Side-chain changes in a minibinder designed against a MarR family regulator

The starting design was a helical minibinder of 69 residues that could not be placed on its target with confidence. The target was a MarR family winged helix-turn-helix transcriptional regulator from Microbacterium. All structures and binding changes below were predicted by computation, and none was observed experimentally.

Target sequence: MNSDRRLEAILRVRDELTTVSRRGTARARQMTEVLTVIERALVNYIANNPGSRAIDIARFLGLNKSTVSRQLTSLHERGFVDVHVDPDDQRNRSLVLTEAGQRERARVDDGVFDAVVARVADWDDDEIARFADALTRFNNAEV

Starting binder sequence: MYFIDKKIKETKNPKEKKFLKYAKKRAKKLFKFYKEINGDDDEDEEEEQEFISEFVEENYLPIYEALFN

Predicted complex (target, then binder):
Amino acid sequence: MNSDRRLEAILRVRDELTTVSRRGTARARQMTEVLTVIERALVNYIANNPGSRAIDIARFLGLNKSTVSRQLTSLHERGFVDVHVDPDDQRNRSLVLTEAGQRERARVDDGVFDAVVARVADWDDDEIARFADALTRFNNAEV
Amino acid sequence: MYFIDKKIKETKNPKEKKFLKYAKKRAKKLFKFYKEINGDDDEDEEEEQEFISEFVEENYLPIYEALFN
Repeated sequence: MNSDRRLEAILRVRDELTTVSRRGTARARQMTEVLTVIERALVNYIANNPGSRAIDIARFLGLNKSTVSRQLTSLHERGFVDVHVDPDDQRNRSLVLTEAGQRERARVDDGVFDAVVARVADWDDDEIARFADALTRFNNAEV
Repeated sequence: MYFIDKKIKETKNPKEKKFLKYAKKRAKKLFKFYKEINGDDDEDEEEEQEFISEFVEENYLPIYEALFN
């Protein structure tokens, strides 16, 4: 693949990611959403990364630490996020979801799951697996 | 003078004033959470007051307006 074809493929990836994001935002607007897009990202990260801190989330999402901290404090006031203190070492504090936070995350996840099922309905299992692997590799890249 | 303190001072209706004082007290408790998630042990009275005022403005004023206006 020459450099022009590589660039064209990269531009297609950018465009497809933009379409996926825009479609997700439109779906969220059509539902009565309790959480904003950023709030959902925070909730998902905490659920998938037990023991995380605000700095870890800010690094992963590419946001200012102060922005993340204010959003987490708002989620805490609303009863979705809490801090878990290790009973054996009270200096070890980590973000956790409350039961209400878990329920709200599950509601959103169910909608995304259904959308994926519908979009890959005609794909074979190997195609789905390869797509999942590529997305995982893309999301885990160090930048 | 910080926004919330000015607002409380200027508000004459007792029920409205009580709500604003509640909002301030709530935000003060939340400042501890805010500092904990930042890993910052420094206590800074100016930072605390700025946080309280901003948090009340962002999170409690919409409720206040719905309740009393």

Each trial changed binder residues in the incumbent, the best design up to that point, and was compared with it.

Trial 1 put leucine in place of Tyr60, in the binder's third helix, where no contacts could be assigned. Put simply, the change made the binder stick less tightly in the prediction. Its placement stayed uncertain, leaving no contacts to explain the loss.

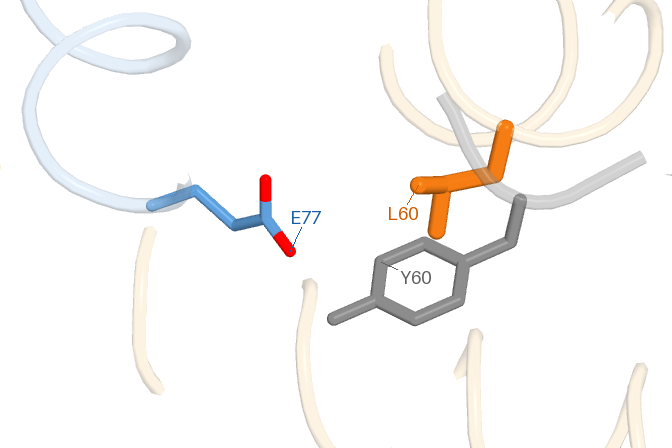
Leucine in place of Tyr60 near target Glu77, with the old side chain gray, the new one orange and target residues blue. These views use one predicted model apiece and draw its polar contacts as dashes; the discussion ignores those that don't recur across predictions.

Trial 2 introduced glutamate in place of Phe33 and arginine in place of Ile37, both in the second helix and without known partners. Our calculations indicated that the pair disfavored complex formation. Two hydrophobic side chains had become charged, and no reliable pose emerged.

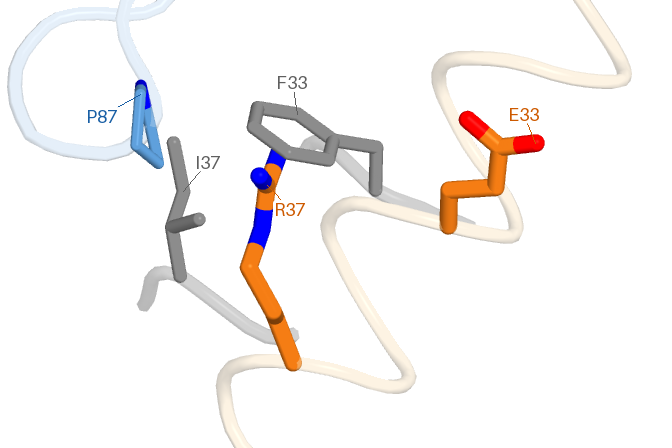
Glutamate in place of Phe33 and arginine in place of Ile37, with target Pro87 and the old binder laid onto the new pose.

Trial 3 placed tryptophan at Arg26 and glutamine at Ile37, again second-helix positions with no assignable contacts. This binder was predicted to engage the target less tightly than the incumbent. The interface remained undefined.

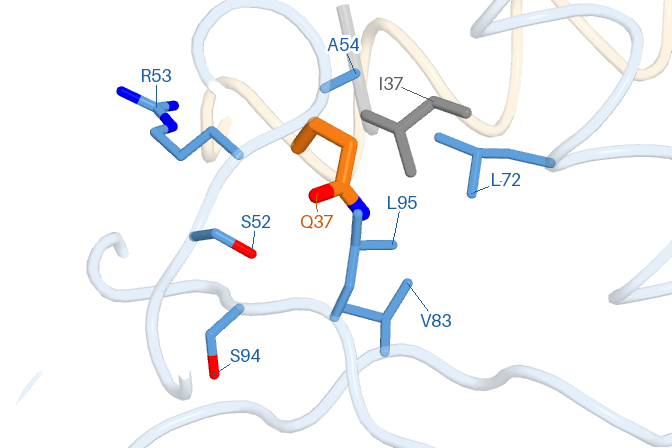
Glutamine in place of Ile37, with target residues including Leu72, Val83 and Leu95.

Trial 4 tested lysine in place of Ile37 alone, still without a defined interface. With lysine present, the modelled hold loosened. No dependable pose appeared, but three losses involving polar replacements suggested that this position preferred a hydrophobic side chain.

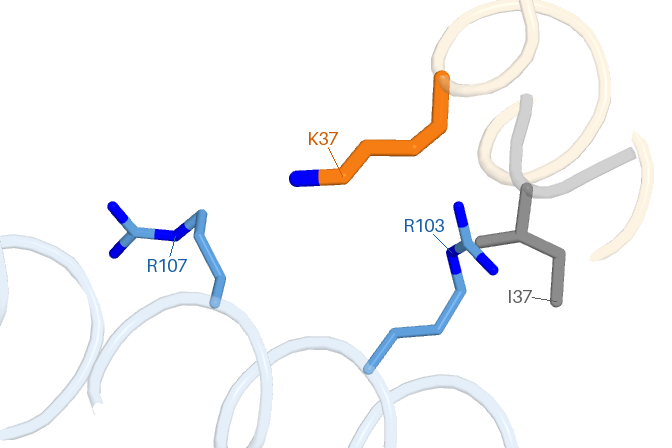
Lysine in place of Ile37, with target Arg103 and Arg107 and the old binder laid onto the new pose.

Trial 5 used asparagine in place of Arg26 and aspartate in place of Asn38, second-helix residues without established partners. The consequence for complex formation was a predicted loss. The binder again found no settled position, and the starting design was retained.

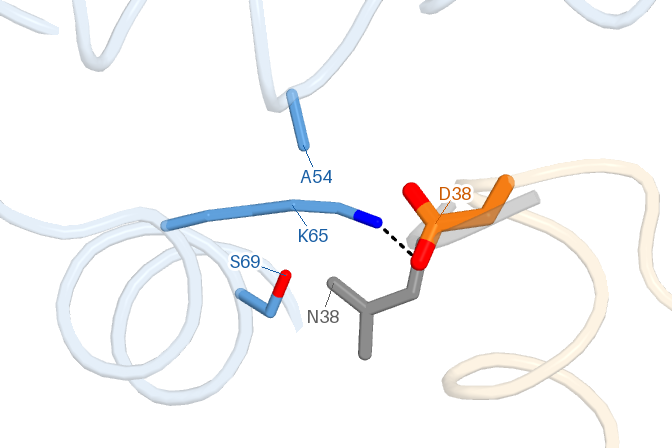
Aspartate in place of Asn38, with target Ala54, Lys65 and Ser69.

Trial 6 put glycine in place of Leu30 and leucine in place of Glu36, two more second-helix residues with no assignable contacts. In short, the binder was predicted to stick far more tightly, and it became the incumbent. It now had a defined pose. Leu36 rested against target Val83 and Arg93, both in strands, and formed a backbone hydrogen bond with Arg93, while Gly30 only grazed target Thr73. Leucine plausibly supplied a nonpolar surface and glycine made room for the target helix, but neither was tested alone.

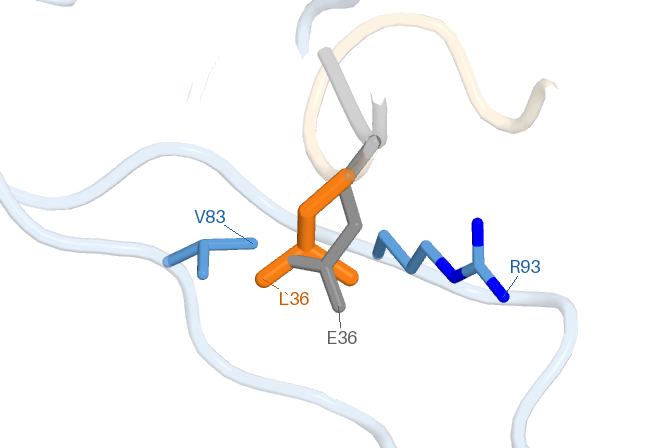
Leucine in place of Glu36, with target Val83 and Arg93.

Trial 7 introduced glutamine in place of Glu58 and threonine in place of Asn59, in the third helix. Glu58 had lain against target Arg70 in a salt bridge, and Asn59 had hydrogen-bonded to target Ser74. The calculations indicated that the pair strongly disfavored complex formation. The defined pose was lost, perhaps because glutamine lacked the charge and threonine the reach for those interactions.

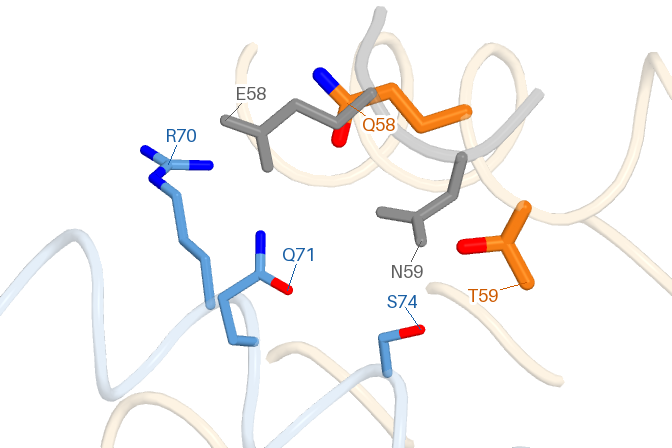
Glutamine in place of Glu58 and threonine in place of Asn59, with target Arg70, Gln71 and Ser74.

Trial 8 tested leucine in place of Glu54, a third-helix residue that also leaned on target Arg70 and formed a salt bridge with it. The binder bearing leucine engaged the target more tightly in the model and was carried forward. Leu54 kept the contact without the salt bridge. Covering the nonpolar part of the arginine side chain was probably worth more than a second ion pair beside that of binder Glu58.

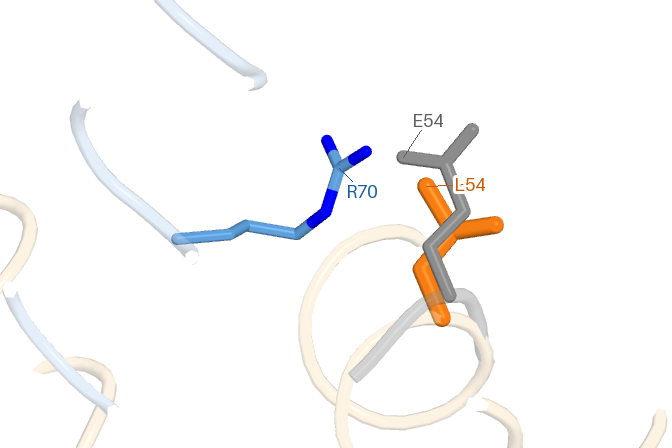
Leucine in place of Glu54, with target Arg70.

Trial 9 put aspartate in place of Asn13, a loop residue with no lasting target contact. With aspartate present, the predicted hold was about the same, and the incumbent stayed. Asp13 likewise lay outside the interface, which probably explained the indifference.

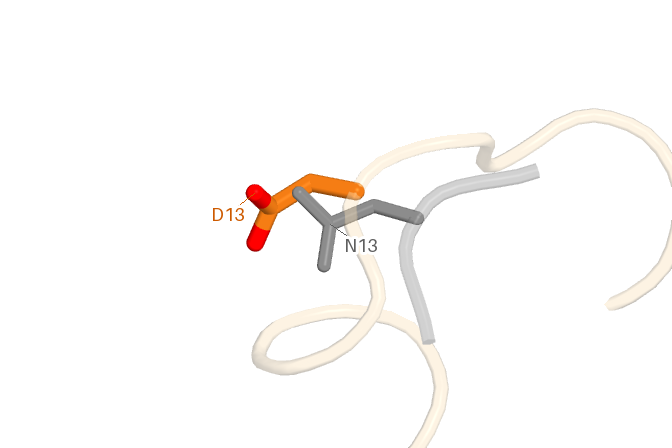
Aspartate in place of Asn13, with no target residue close enough to be drawn.

Trial 10 introduced tyrosine in place of Phe55 and glutamine in place of Glu57, in the third helix. Phe55 had nestled against target Thr73, Ser74 and Glu77, whereas Glu57 had no persistent partner. The computed consequence was a gain in complex formation, and both changes were kept. Tyr55 preserved the ring contacts and added a hydrogen bond to Glu77, while Gln57 stayed clear of the target. The added hydroxyl was the likelier cause, though it was not isolated.

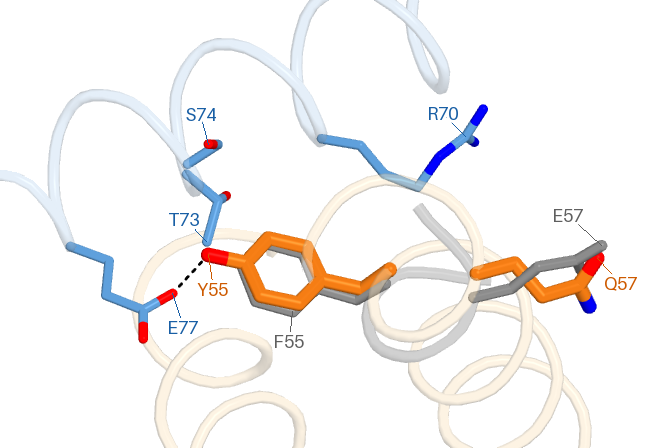
Tyrosine in place of Phe55 and glutamine in place of Glu57, with target Arg70, Thr73, Ser74 and Glu77.

Trial 11 restored glutamate in place of Leu54 and phenylalanine in place of Tyr55. The leucine had touched target Arg70, and the tyrosine target Thr73, Ser74 and Glu77. Simply put, the binder was expected to stick less tightly. Glu54 regained its salt bridge and binder Glu58 settled against Arg70, but the hydrogen bond from position 55 disappeared. The ion pair apparently could not make up for losing both leucine and the hydroxyl.

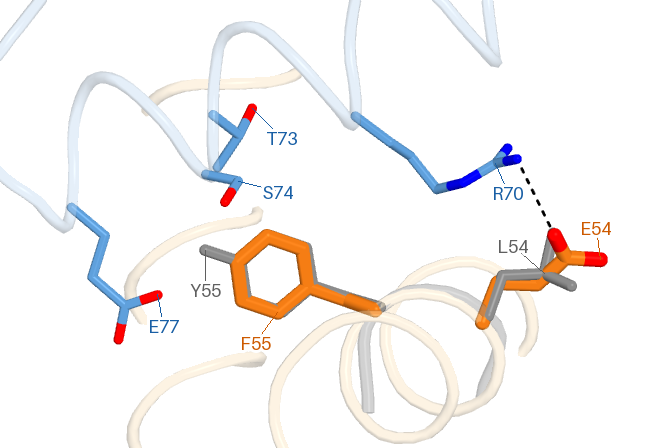
Glutamate in place of Leu54 and phenylalanine in place of Tyr55, with target Arg70, Thr73, Ser74 and Glu77.

Trial 12 put tyrosine in place of Phe51 and alanine in place of Tyr60, in the third helix. Phe51 had rested on target Arg70 and Thr73, and Tyr60 had both touched and hydrogen-bonded to target Glu77. Our calculations indicated that complex formation was strongly disfavored. Tyr51 kept only Arg70, and Ala60 made no stable contact. Binder Arg26 also lost its contact and salt bridge with Glu77, and Tyr55 its hydrogen bond. New contacts from binder Leu36, Asn38 and Glu58 did not compensate. The unravelling around Glu77 offered a likely reason, although either change could have contributed.

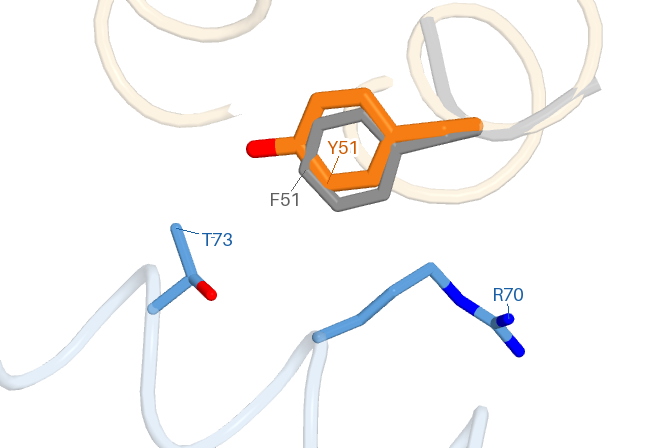
Tyrosine in place of Phe51, with target Arg70 and Thr73.

Trial 13 combined lysine in place of Leu54, which adjoined target Arg70, with phenylalanine in place of Tyr55, a hydrogen-bond partner of target Glu77. This binder was predicted to engage the target less tightly than the incumbent. Lys54 still touched Arg70 but brought a like charge close to it, and Phe55 kept the ring contacts without the hydrogen bond. Repulsion and the missing hydroxyl may both have counted.

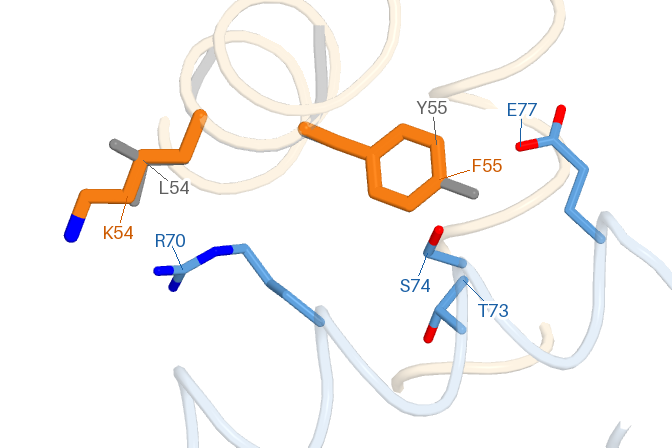
Lysine in place of Leu54 and phenylalanine in place of Tyr55, with target Arg70, Thr73, Ser74 and Glu77.

Trial 14 tested methionine in place of Phe51, whose ring lay across target Arg70 and Thr73. With methionine present, the modelled hold loosened greatly. The binder could no longer be placed reliably. This single change suggested that hydrophobicity alone was insufficient and that the broad, rigid phenyl ring mattered.

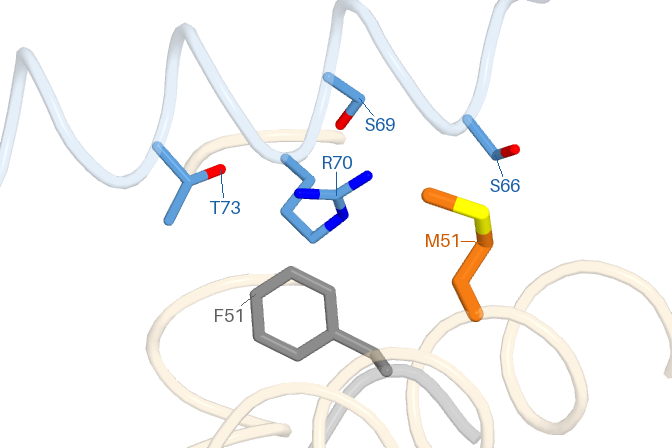
Methionine in place of Phe51, with target Ser66, Ser69, Arg70 and Thr73.

Trial 15 introduced lysine in place of Leu54 and aspartate in place of Asn59, the partners of target Arg70 and Ser74, respectively. The predicted consequence was a large loss in complex formation. No trustworthy pose remained. Because the pose had survived Lys54 in trial 13 and had now vanished both times Asn59 was replaced, the asparagine's neutral amide seemed important.

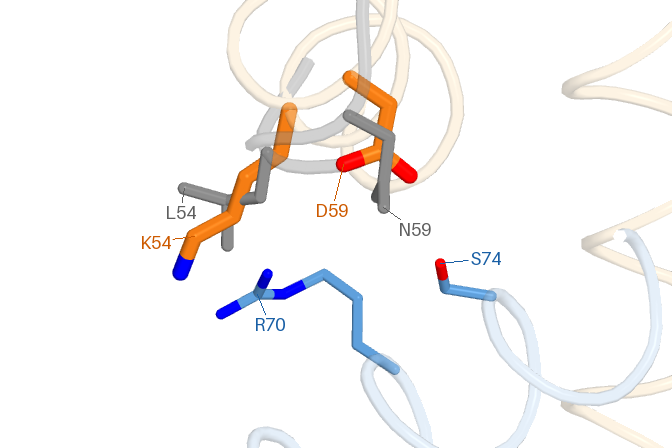
Lysine in place of Leu54 and aspartate in place of Asn59, with target Arg70 and Ser74.

Trial 16 placed aspartate at both Gly39, a loop residue that just brushed target Arg93, and Glu58, which formed a salt bridge with target Arg70. In plain terms, the binder was predicted to stick about as before, and the incumbent stayed. Asp39 gained a salt bridge with Arg93, while the shorter Asp58 scarcely reached Arg70. Binder Tyr34 also met target Ser66, and Asn38 made a backbone hydrogen bond with target Lys65. Gains and losses may have cancelled.

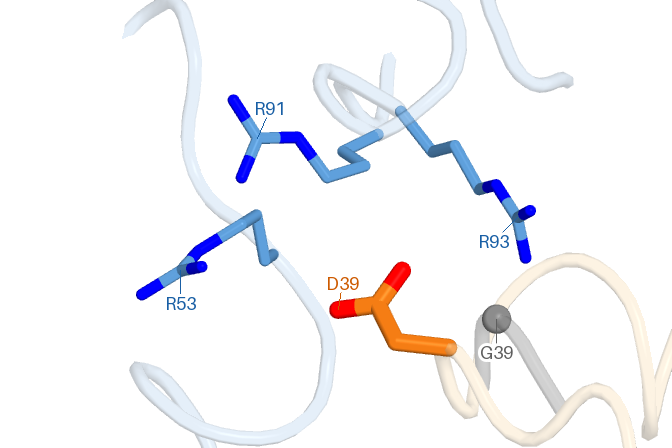
Aspartate in place of Gly39, with target Arg53, Arg91 and Arg93.

Trial 17 put histidine in place of Phe51, which covered target Arg70 and Thr73, and glutamine in place of Leu54, which also touched Arg70. The calculations indicated that the pair strongly disfavored complex formation. His51 lost Thr73 and only skimmed Arg70, while Gln54 touched and hydrogen-bonded to that arginine. Added contacts elsewhere, including a salt bridge from binder Asp41 to target Arg93, did not compensate. Thinning the nonpolar cover over Arg70 and Thr73 was the probable cost.

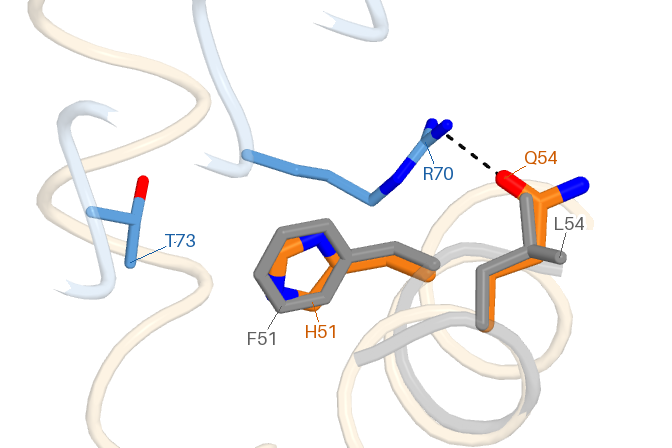
Histidine in place of Phe51 and glutamine in place of Leu54, with target Arg70 and Thr73.

The best design overall was that of trial 10, carrying Gly30, Leu36, Leu54, Tyr55 and Gln57. It had a confidently modelled interface and was predicted to bind far better than the start.

Final binder sequence: MYFIDKKIKETKNPKEKKFLKYAKKRAKKGFKFYKLINGDDDEDEEEEQEFISLYVQENYLPIYEALFN

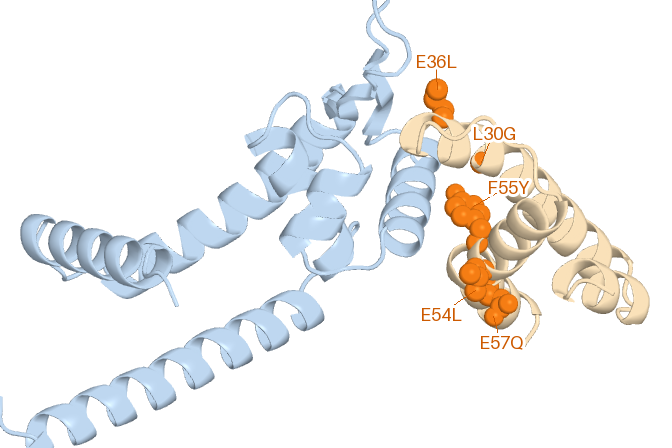
The whole final complex, with the target pale blue, the binder pale orange and side chains that differ from the start as orange spheres.

The predictions favored a binder that laid two helices against the target's helical face from Lys65 to Glu77 and the neighboring strands. On the binder's second helix, this meant hydrophobic Phe33, Leu36 and Ile37 around target Val83, with Leu36 also meeting Arg93, and glycine at position 30 beside target Thr73. Binder Tyr34 lay against target Ser69 and Arg70, and Asn38 hydrogen-bonded to that serine.

On the third helix, the predictions favored phenylalanine at 51 and leucine at 54 over target Arg70, with Glu58 supplying the countercharge, and asparagine at 59 for target Ser74. Target Glu77 was best served by hydrogen bonds from binder Tyr55 and Tyr60 and a salt bridge from Arg26. The predictions argued against polar residues at 37 or 54, replacing Phe51 or Asn59, and stripping Glu77 of its partners, although much of this evidence came from paired changes or poorly placed designs. Extra salt bridges did not by themselves signal better predicted binding.